User: What is the target, and where does the binder sit on it?

Advisor: The target is UPF0235 protein C4K48_09130 from a Thorarchaeota archaeon, or possibly one domain of it. The site consists mainly of strands and neighbouring loops, which the binder, a 91-residue minibinder, faces with its second and third helices. All structures and binding effects described here are computed, not measured.

User: Here is the target sequence: MEAVDILIDMSEKSIWENERGTFIKVIVRPNSRSKEFVSEMTPEAVHLNLTGPAREGKANTELVKRMAKTLGVTTGTITMVAGHRSREKTLLVTDITREVVIQKLSEAI

And here is the starting binder: NEEEEGEEDEEEEEELLEELEELIAILERLAAMAADDRSLSRKFSLTTDFYKAQLESLKAEKSGRLASLRKALEWLKDDIEDFREELEESQ

Modelled complex:
Amino acid sequence: MEAVDILIDMSEKSIWENERGTFIKVIVRPNSRSKEFVSEMTPEAVHLNLTGPAREGKANTELVKRMAKTLGVTTGTITMVAGHRSREKTLLVTDITREVVIQKLSEAI
Amino acid sequence: NEEEEGEEDEEEEEELLEELEELIAILERLAAMAADDRSLSRKFSLTTDFYKAQLESLKAEKSGRLASLRKALEWLKDDIEDFREELEESQ
Repeated sequence: MEAVDILIDMSEKSIWENERGTFIKVIVRPNSRSKEFVSEMTPEAVHLNLTGPAREGKANTELVKRMAKTLGVTTGTITMVAGHRSREKTLLVTDITREVVIQKLSEAI
Repeated sequence: NEEEEGEEDEEEEEELLEELEELIAILERLAAMAADDRSLSRKFSLTTDFYKAQLESLKAEKSGRLASLRKALEWLKDDIEDFREELEESQ
């Protein structure tokens, strides 16, 4: 069983796709000293390190910019659809499939 | 008492589902109010569609929905507050 296949199975609840695009459930850690954006992929969420403060506007802007870079898409393709004030957030990424999202996030660990 | 607790949970779940529907209708109205701002209108519509899909998923579940319903309502209320502020700033 390939490592990618295991991650696809493990990401069943955290990354899903429908006709609108690919959704990613994330849990963010603000004020992180870690250089690594993607710290872990679990069945329930993709865990992310953000360097900025927990204040909603700055952390959300950093999240979208770094996610776009990681996925190889523009920031305009990423919409935060839920959890703007929560550490648990849901992103929608258009024009990219679930499988590619999983591959790119796993490569960034 | 277990049967009574199950009925109270089911009744509370129904009340929370109704509240979720009402709040989603508010999102739809906010999206319509943002029609002149393509970026906001798109953002509000995508969030509305997300919560509609969550509502359908929650309606399909048989039981054990209270935690999910409460979380969805909390997020949706926060999103509505944020969207009202964004809409006001855009005008």

What happens with serine in place of the binder's Leu46, which rests on the target's Thr79 and Leu92 from helix 2?

Advisor: Predicted binding is much weaker, and the mutant has no reliable placement on the target. Serine is small and polar, so it probably leaves this greasy patch uncovered.

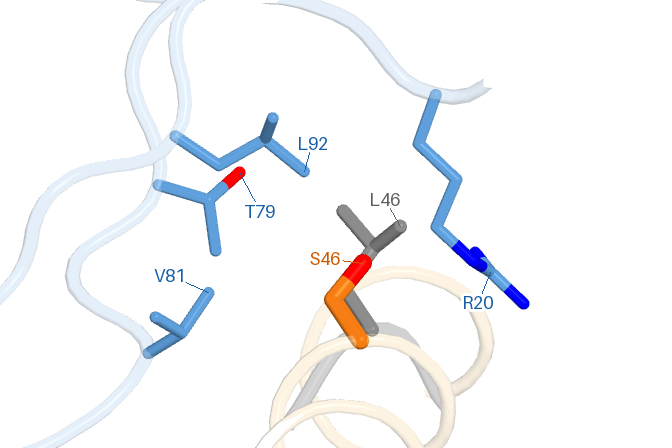
Serine in place of binder Leu46, with the old side chain gray, the new one orange and target Arg20, Thr79, Val81 and Leu92 blue. In every panel, a dashed line is a polar contact in that particular model; a bond that most other predictions lack is treated as absent in the text.

User: And methionine in place of Leu46, against the same Thr79 and Leu92?

Advisor: This too is a far poorer predicted binder, with an uncertain binding position. Being hydrophobic is apparently not enough: a flexible, unbranched chain may fill the space less firmly than leucine.

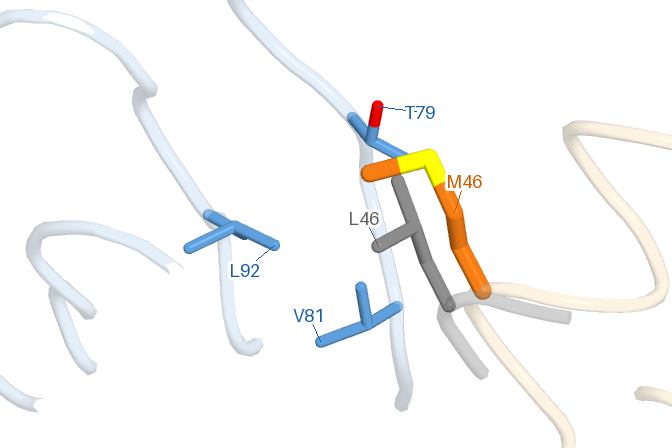
Methionine in place of Leu46, with target Thr79, Val81 and Leu92.

User: In helix 3, the binder's Lys71 forms a salt bridge with the target's Glu88. What about phenylalanine in its place?

Advisor: Predicted binding is reduced, and the model cannot place the mutant with confidence. An uncharged ring cannot pair with glutamate, which likely explains the loss.

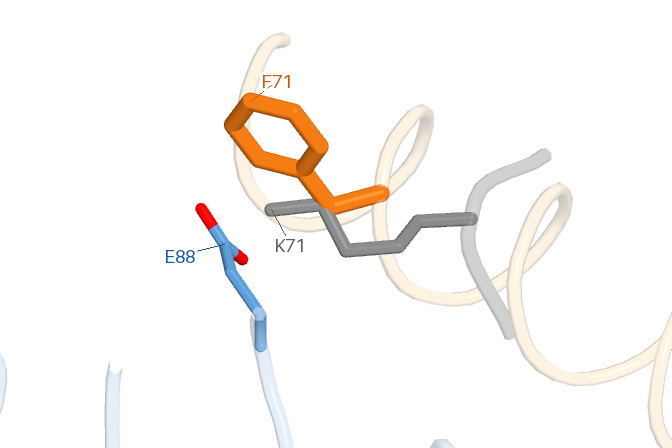
Phenylalanine in place of Lys71, with target Glu88.

User: The binder's Phe50, in helix 2, lies against the target's Trp16, Phe23, Val81, Ala82 and Thr90. How does leucine do in its place?

Advisor: It makes a much poorer predicted binder, for which no dependable arrangement emerges. Leucine presumably lacks the reach and flat face to cover this broad, largely nonpolar surface.

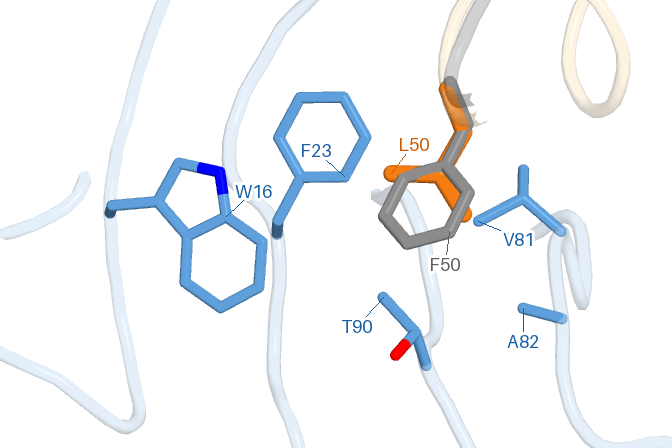
Leucine in place of Phe50, laid onto the earlier design's pose, with target Trp16, Phe23, Val81, Ala82 and Thr90.

User: What about threonine in place of the binder's Trp75, which leans from helix 3 onto the target's Gly83 and Glu88?

Advisor: Predicted binding is stronger, and this mutant becomes the best design so far. Thr75 only grazes Gly83. Elsewhere, the binder's Glu85 gains a salt bridge to the target's Arg85, while the binder's Glu81 loses its own. The bulky ring may have kept helix 3 from settling against the target's loop.

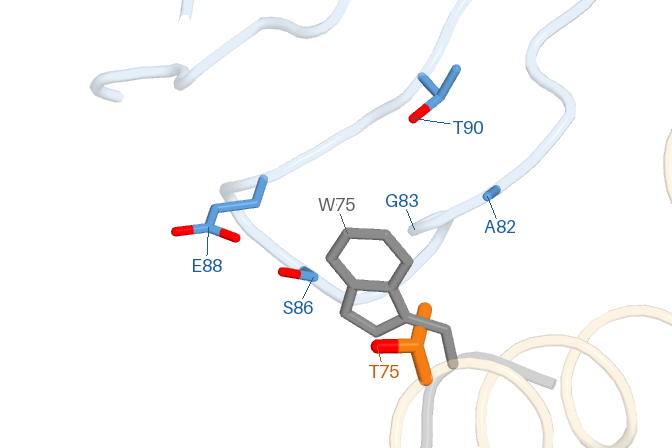
Threonine in place of Trp75, with target Ala82, Gly83, Ser86, Glu88 and Thr90.

User: With Thr75 kept, what does tyrosine do in place of Leu46, on the target's Thr79 and Leu92?

Advisor: Predicted binding is about unchanged, so leucine stays. Tyrosine keeps those contacts and also reaches the target's Arg20. A rigid ring seems to cover the patch as well as branched leucine, though serine and methionine were tested before Thr75 was present.

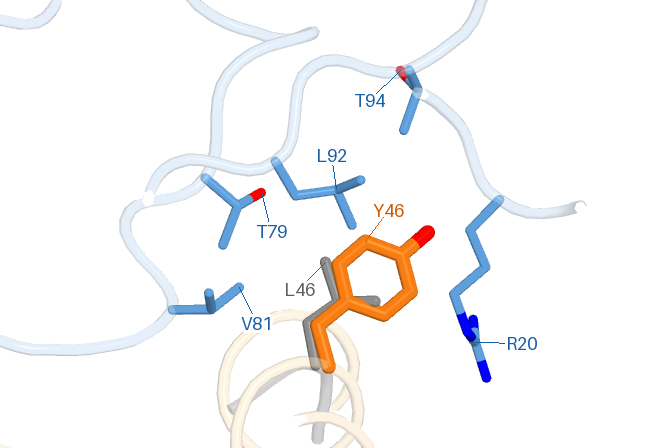
Tyrosine in place of Leu46, with target Arg20, Thr79, Val81, Leu92 and Thr94.

User: The binder's Lys43, in helix 2, rests against the target's His84. What about arginine in its place?

Advisor: The mutant is a comparable predicted binder and is not kept. Arginine just brushes the target's Thr79 and His84, so one long, positive side chain appears to serve about as well as the other.

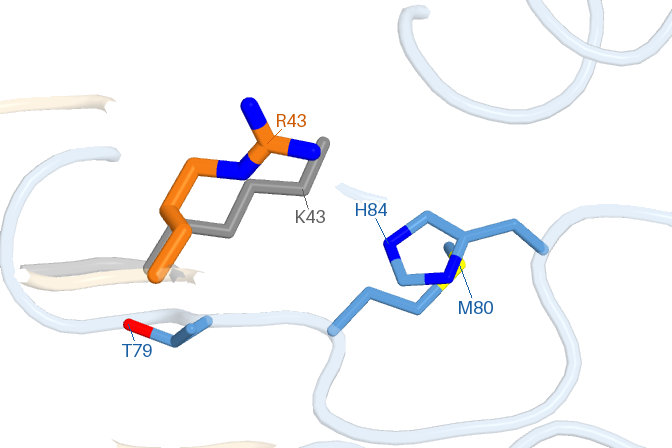
Arginine in place of Lys43, with target Thr79, Met80 and His84.

User: And phenylalanine in place of Leu46, which touches the target's Thr79 and Leu92?

Advisor: Predicted binding holds roughly steady, and leucine remains. Like tyrosine, phenylalanine meets the target's Arg20, Thr79 and Leu92, suggesting that tyrosine's hydroxyl matters little.

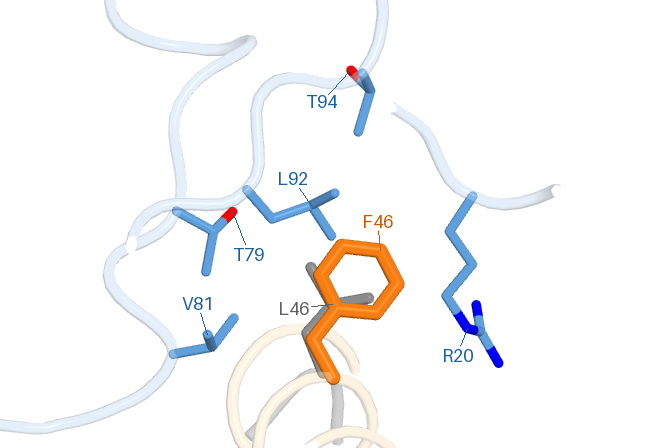
Phenylalanine in place of Leu46, with target Arg20, Thr79, Val81, Leu92 and Thr94.

User: Phe50 now sits on the target's Phe23, Val81, Ala82 and Thr90. What happens with asparagine in its place?

Advisor: Predicted binding is sharply reduced, and how the mutant would dock is unclear. A short polar amide is probably a poor partner for this surface, with little nearby to satisfy its hydrogen bonds.

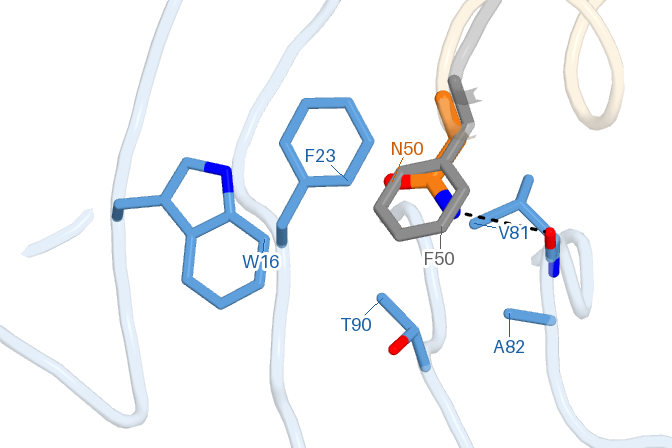
Asparagine in place of Phe50, with target Trp16, Phe23, Val81, Ala82 and Thr90.

User: What about aspartate in place of the binder's Glu85, which pairs with the target's Arg85 from helix 3?

Advisor: Predicted binding is essentially the same, and glutamate is retained. The shorter aspartate hardly reaches Arg85. That salt bridge may be dispensable because the binder's Asp82 also pairs with the arginine.

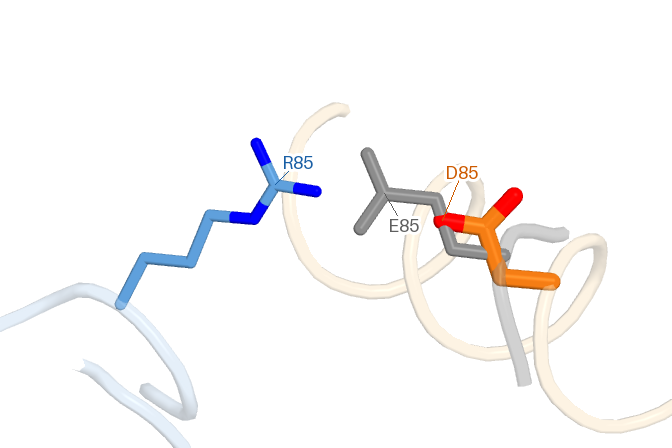
Aspartate in place of binder Glu85, with target Arg85.

User: And tryptophan in place of Phe50, on the target's Phe23, Val81, Ala82 and Thr90?

Advisor: The result is a far poorer predicted binder. Tryptophan touches the same residues, so the contacts do not explain the drop. Given leucine and asparagine too, the spot may need phenylalanine's particular size and shape.

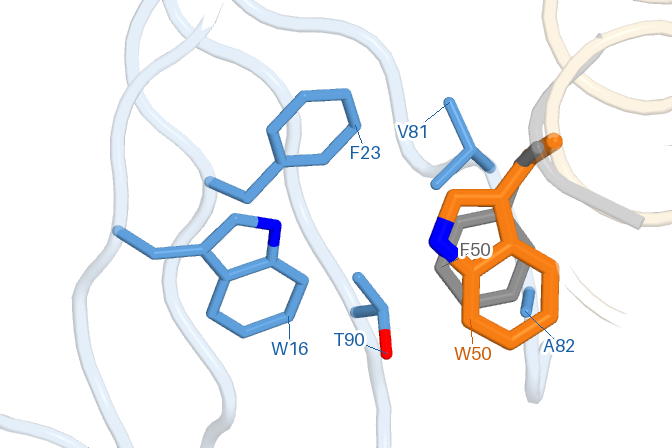
Tryptophan in place of Phe50, with target Trp16, Phe23, Val81, Ala82 and Thr90.

User: Next door, the binder's Tyr51 lies against the target's Ala82. How does glutamine fare in its place?

Advisor: Predicted binding is improved, making this the best design so far. Gln51 only skims the target's Val81 and Ala82. The binder's Thr75 now settles against Ala82, while its Thr47 loses a hydrogen bond to the Val81 backbone. Removing another large ring may let the helices sit more comfortably.

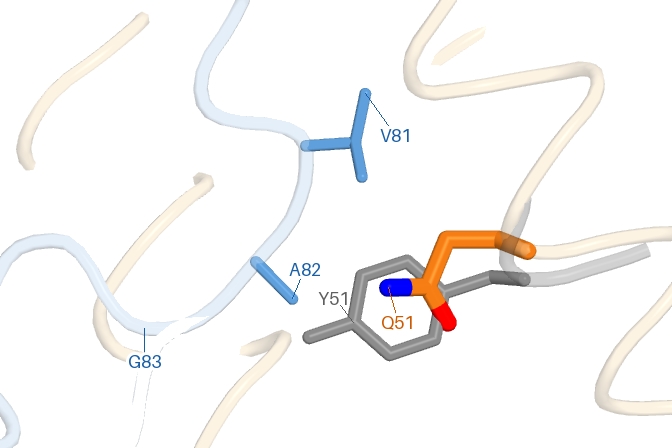
Glutamine in place of Tyr51, with target Val81, Ala82 and Gly83.

User: With Thr75 and Gln51 carried forward, what about serine in place of the binder's Ala60, a helix 2 residue with no lasting target contact?

Advisor: Predicted binding is about unchanged, and alanine stays. Serine also stays clear of the target, so its hydroxyl presumably finds no partner there.

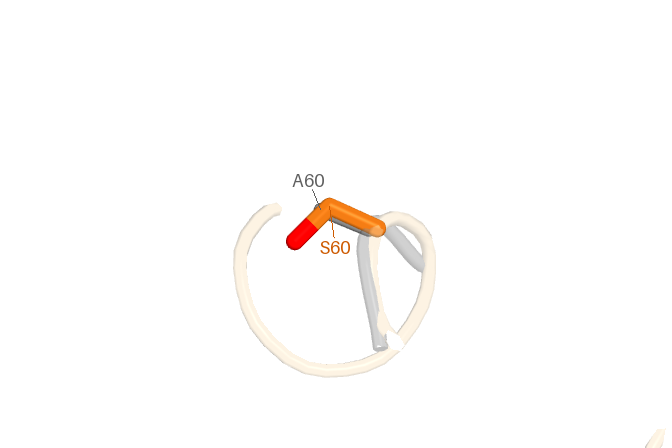
Serine in place of Ala60, with no target residue close enough to draw.

User: The binder's Asp82, in helix 3, lies along the target's Arg85 and forms a salt bridge with it. What does tyrosine do in its place?

Advisor: It gives a better predicted binder, now the best design so far. Tyr82 lies against the target's His84 and Arg85, while the binder's Thr75 loses touch with Ala82. An aromatic face suits histidine and arginine, which plausibly outweighs the lost salt bridge. The mutation also removes a negative charge that sat near the target's Glu56 in the starting design.

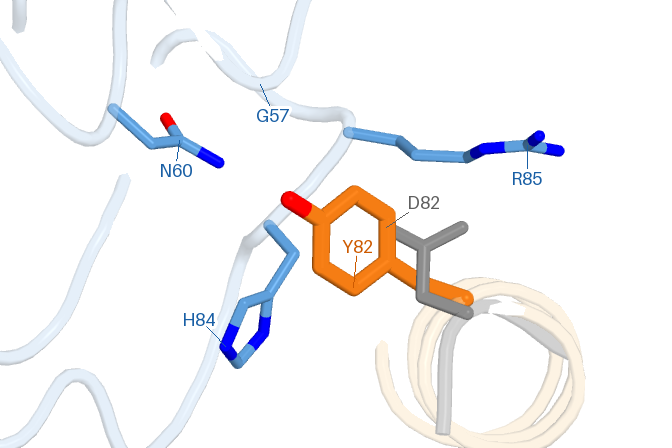
Tyrosine in place of Asp82, with target Gly57, Asn60, His84 and Arg85.

User: Keeping Tyr82 as well, what about alanine in place of the binder's own Glu88, in helix 3, which makes no consistent contact with the target?

Advisor: The mutant is neither a better nor a poorer predicted binder, and is set aside. Alanine is also out of contact, so this charge seems to contribute little.

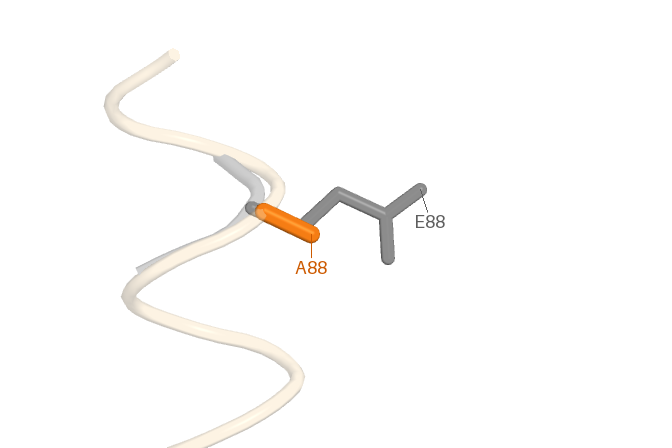
Alanine in place of binder Glu88, with no target residue near enough to show.

User: What about serine in place of Ala60 on this newer design, where the alanine still sits away from the target?

Advisor: Again there is no real change in predicted binding, and alanine remains. Serine makes no stable contact either, as expected for a position outside the interface.

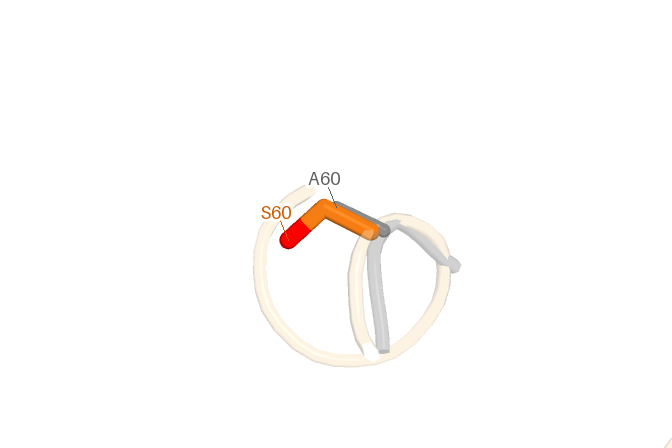
Serine in place of Ala60, with no target residue within drawing range.

User: The binder's Thr47, in helix 2, rests on the target's Val81. How about tyrosine in its place?

Advisor: Predicted binding is far weaker, and the mutant's position on the target becomes doubtful. The helix runs close to the strand here, and there is probably no room for a ring.

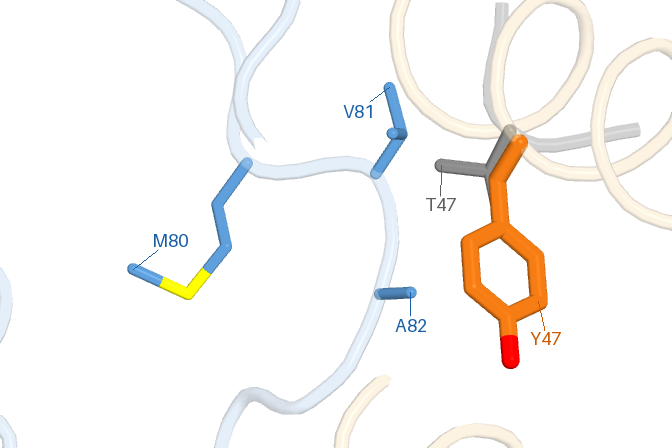
Tyrosine in place of Thr47, with target Met80, Val81 and Ala82.

User: Leu46 now touches the target's Arg20 as well as Thr79 and Leu92. What does tyrosine do in its place on this design?

Advisor: Predicted binding stays about level, so leucine is kept. Tyrosine meets the same residues, and its extra bulk apparently adds nothing.

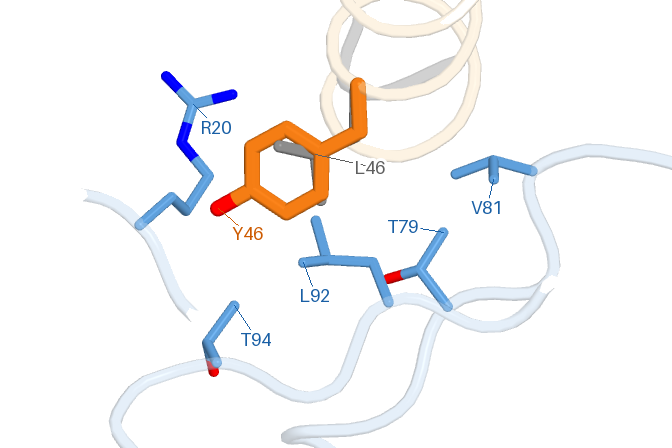
Tyrosine in place of Leu46, with target Arg20, Thr79, Val81, Leu92 and Thr94.

User: Which design is best overall?

Advisor: The one with threonine in place of Trp75, glutamine in place of Tyr51 and tyrosine in place of Asp82. It is a far better predicted binder than the start, with a confidently modelled interface.

Its sequence is: NEEEEGEEDEEEEEELLEELEELIAILERLAAMAADDRSLSRKFSLTTDFQKAQLESLKAEKSGRLASLRKALETLKDDIEYFREELEESQ

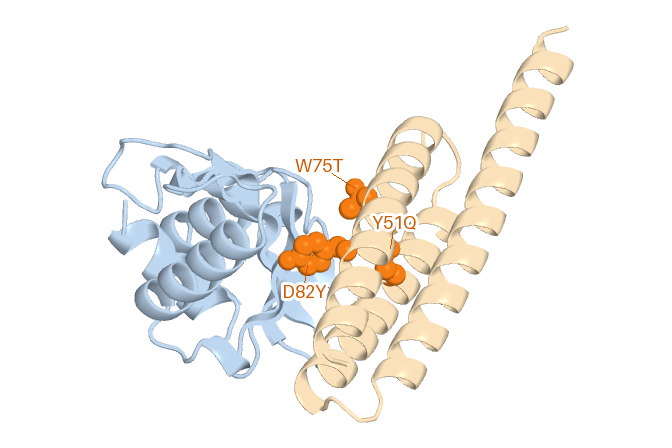
The final complex, with the target pale blue, the binder pale orange and side chains that differ from the start as orange spheres.

User: So what does this target want from a binder?

Advisor: On helix 2, the predictions favor close nonpolar packing against the target's strands. That means phenylalanine at 50, over Phe23, Val81 and Thr90, leucine, phenylalanine or tyrosine at 46, over Thr79 and Leu92, and compact threonine at 47, beside Val81.

On helix 3, they favor lysine at 71, paired with the target's Glu88, and tyrosine at 82, against His84 and Arg85. In the final model, the binder's Asp49 also pairs with the target's Arg20, Asp79 hydrogen bonds to Gly83 and His84, Phe83 touches His84, and Glu81 and Glu85 both pair with Arg85. Of these binder residues, only Glu85 was varied, and it tolerates shortening.

The predictions argue against large rings at 47, 51 and 75, with glutamine preferred at 51 and threonine at 75. They also disfavor serine or methionine at 46, leucine, asparagine or tryptophan at 50, and trading the charge at 71 for a ring.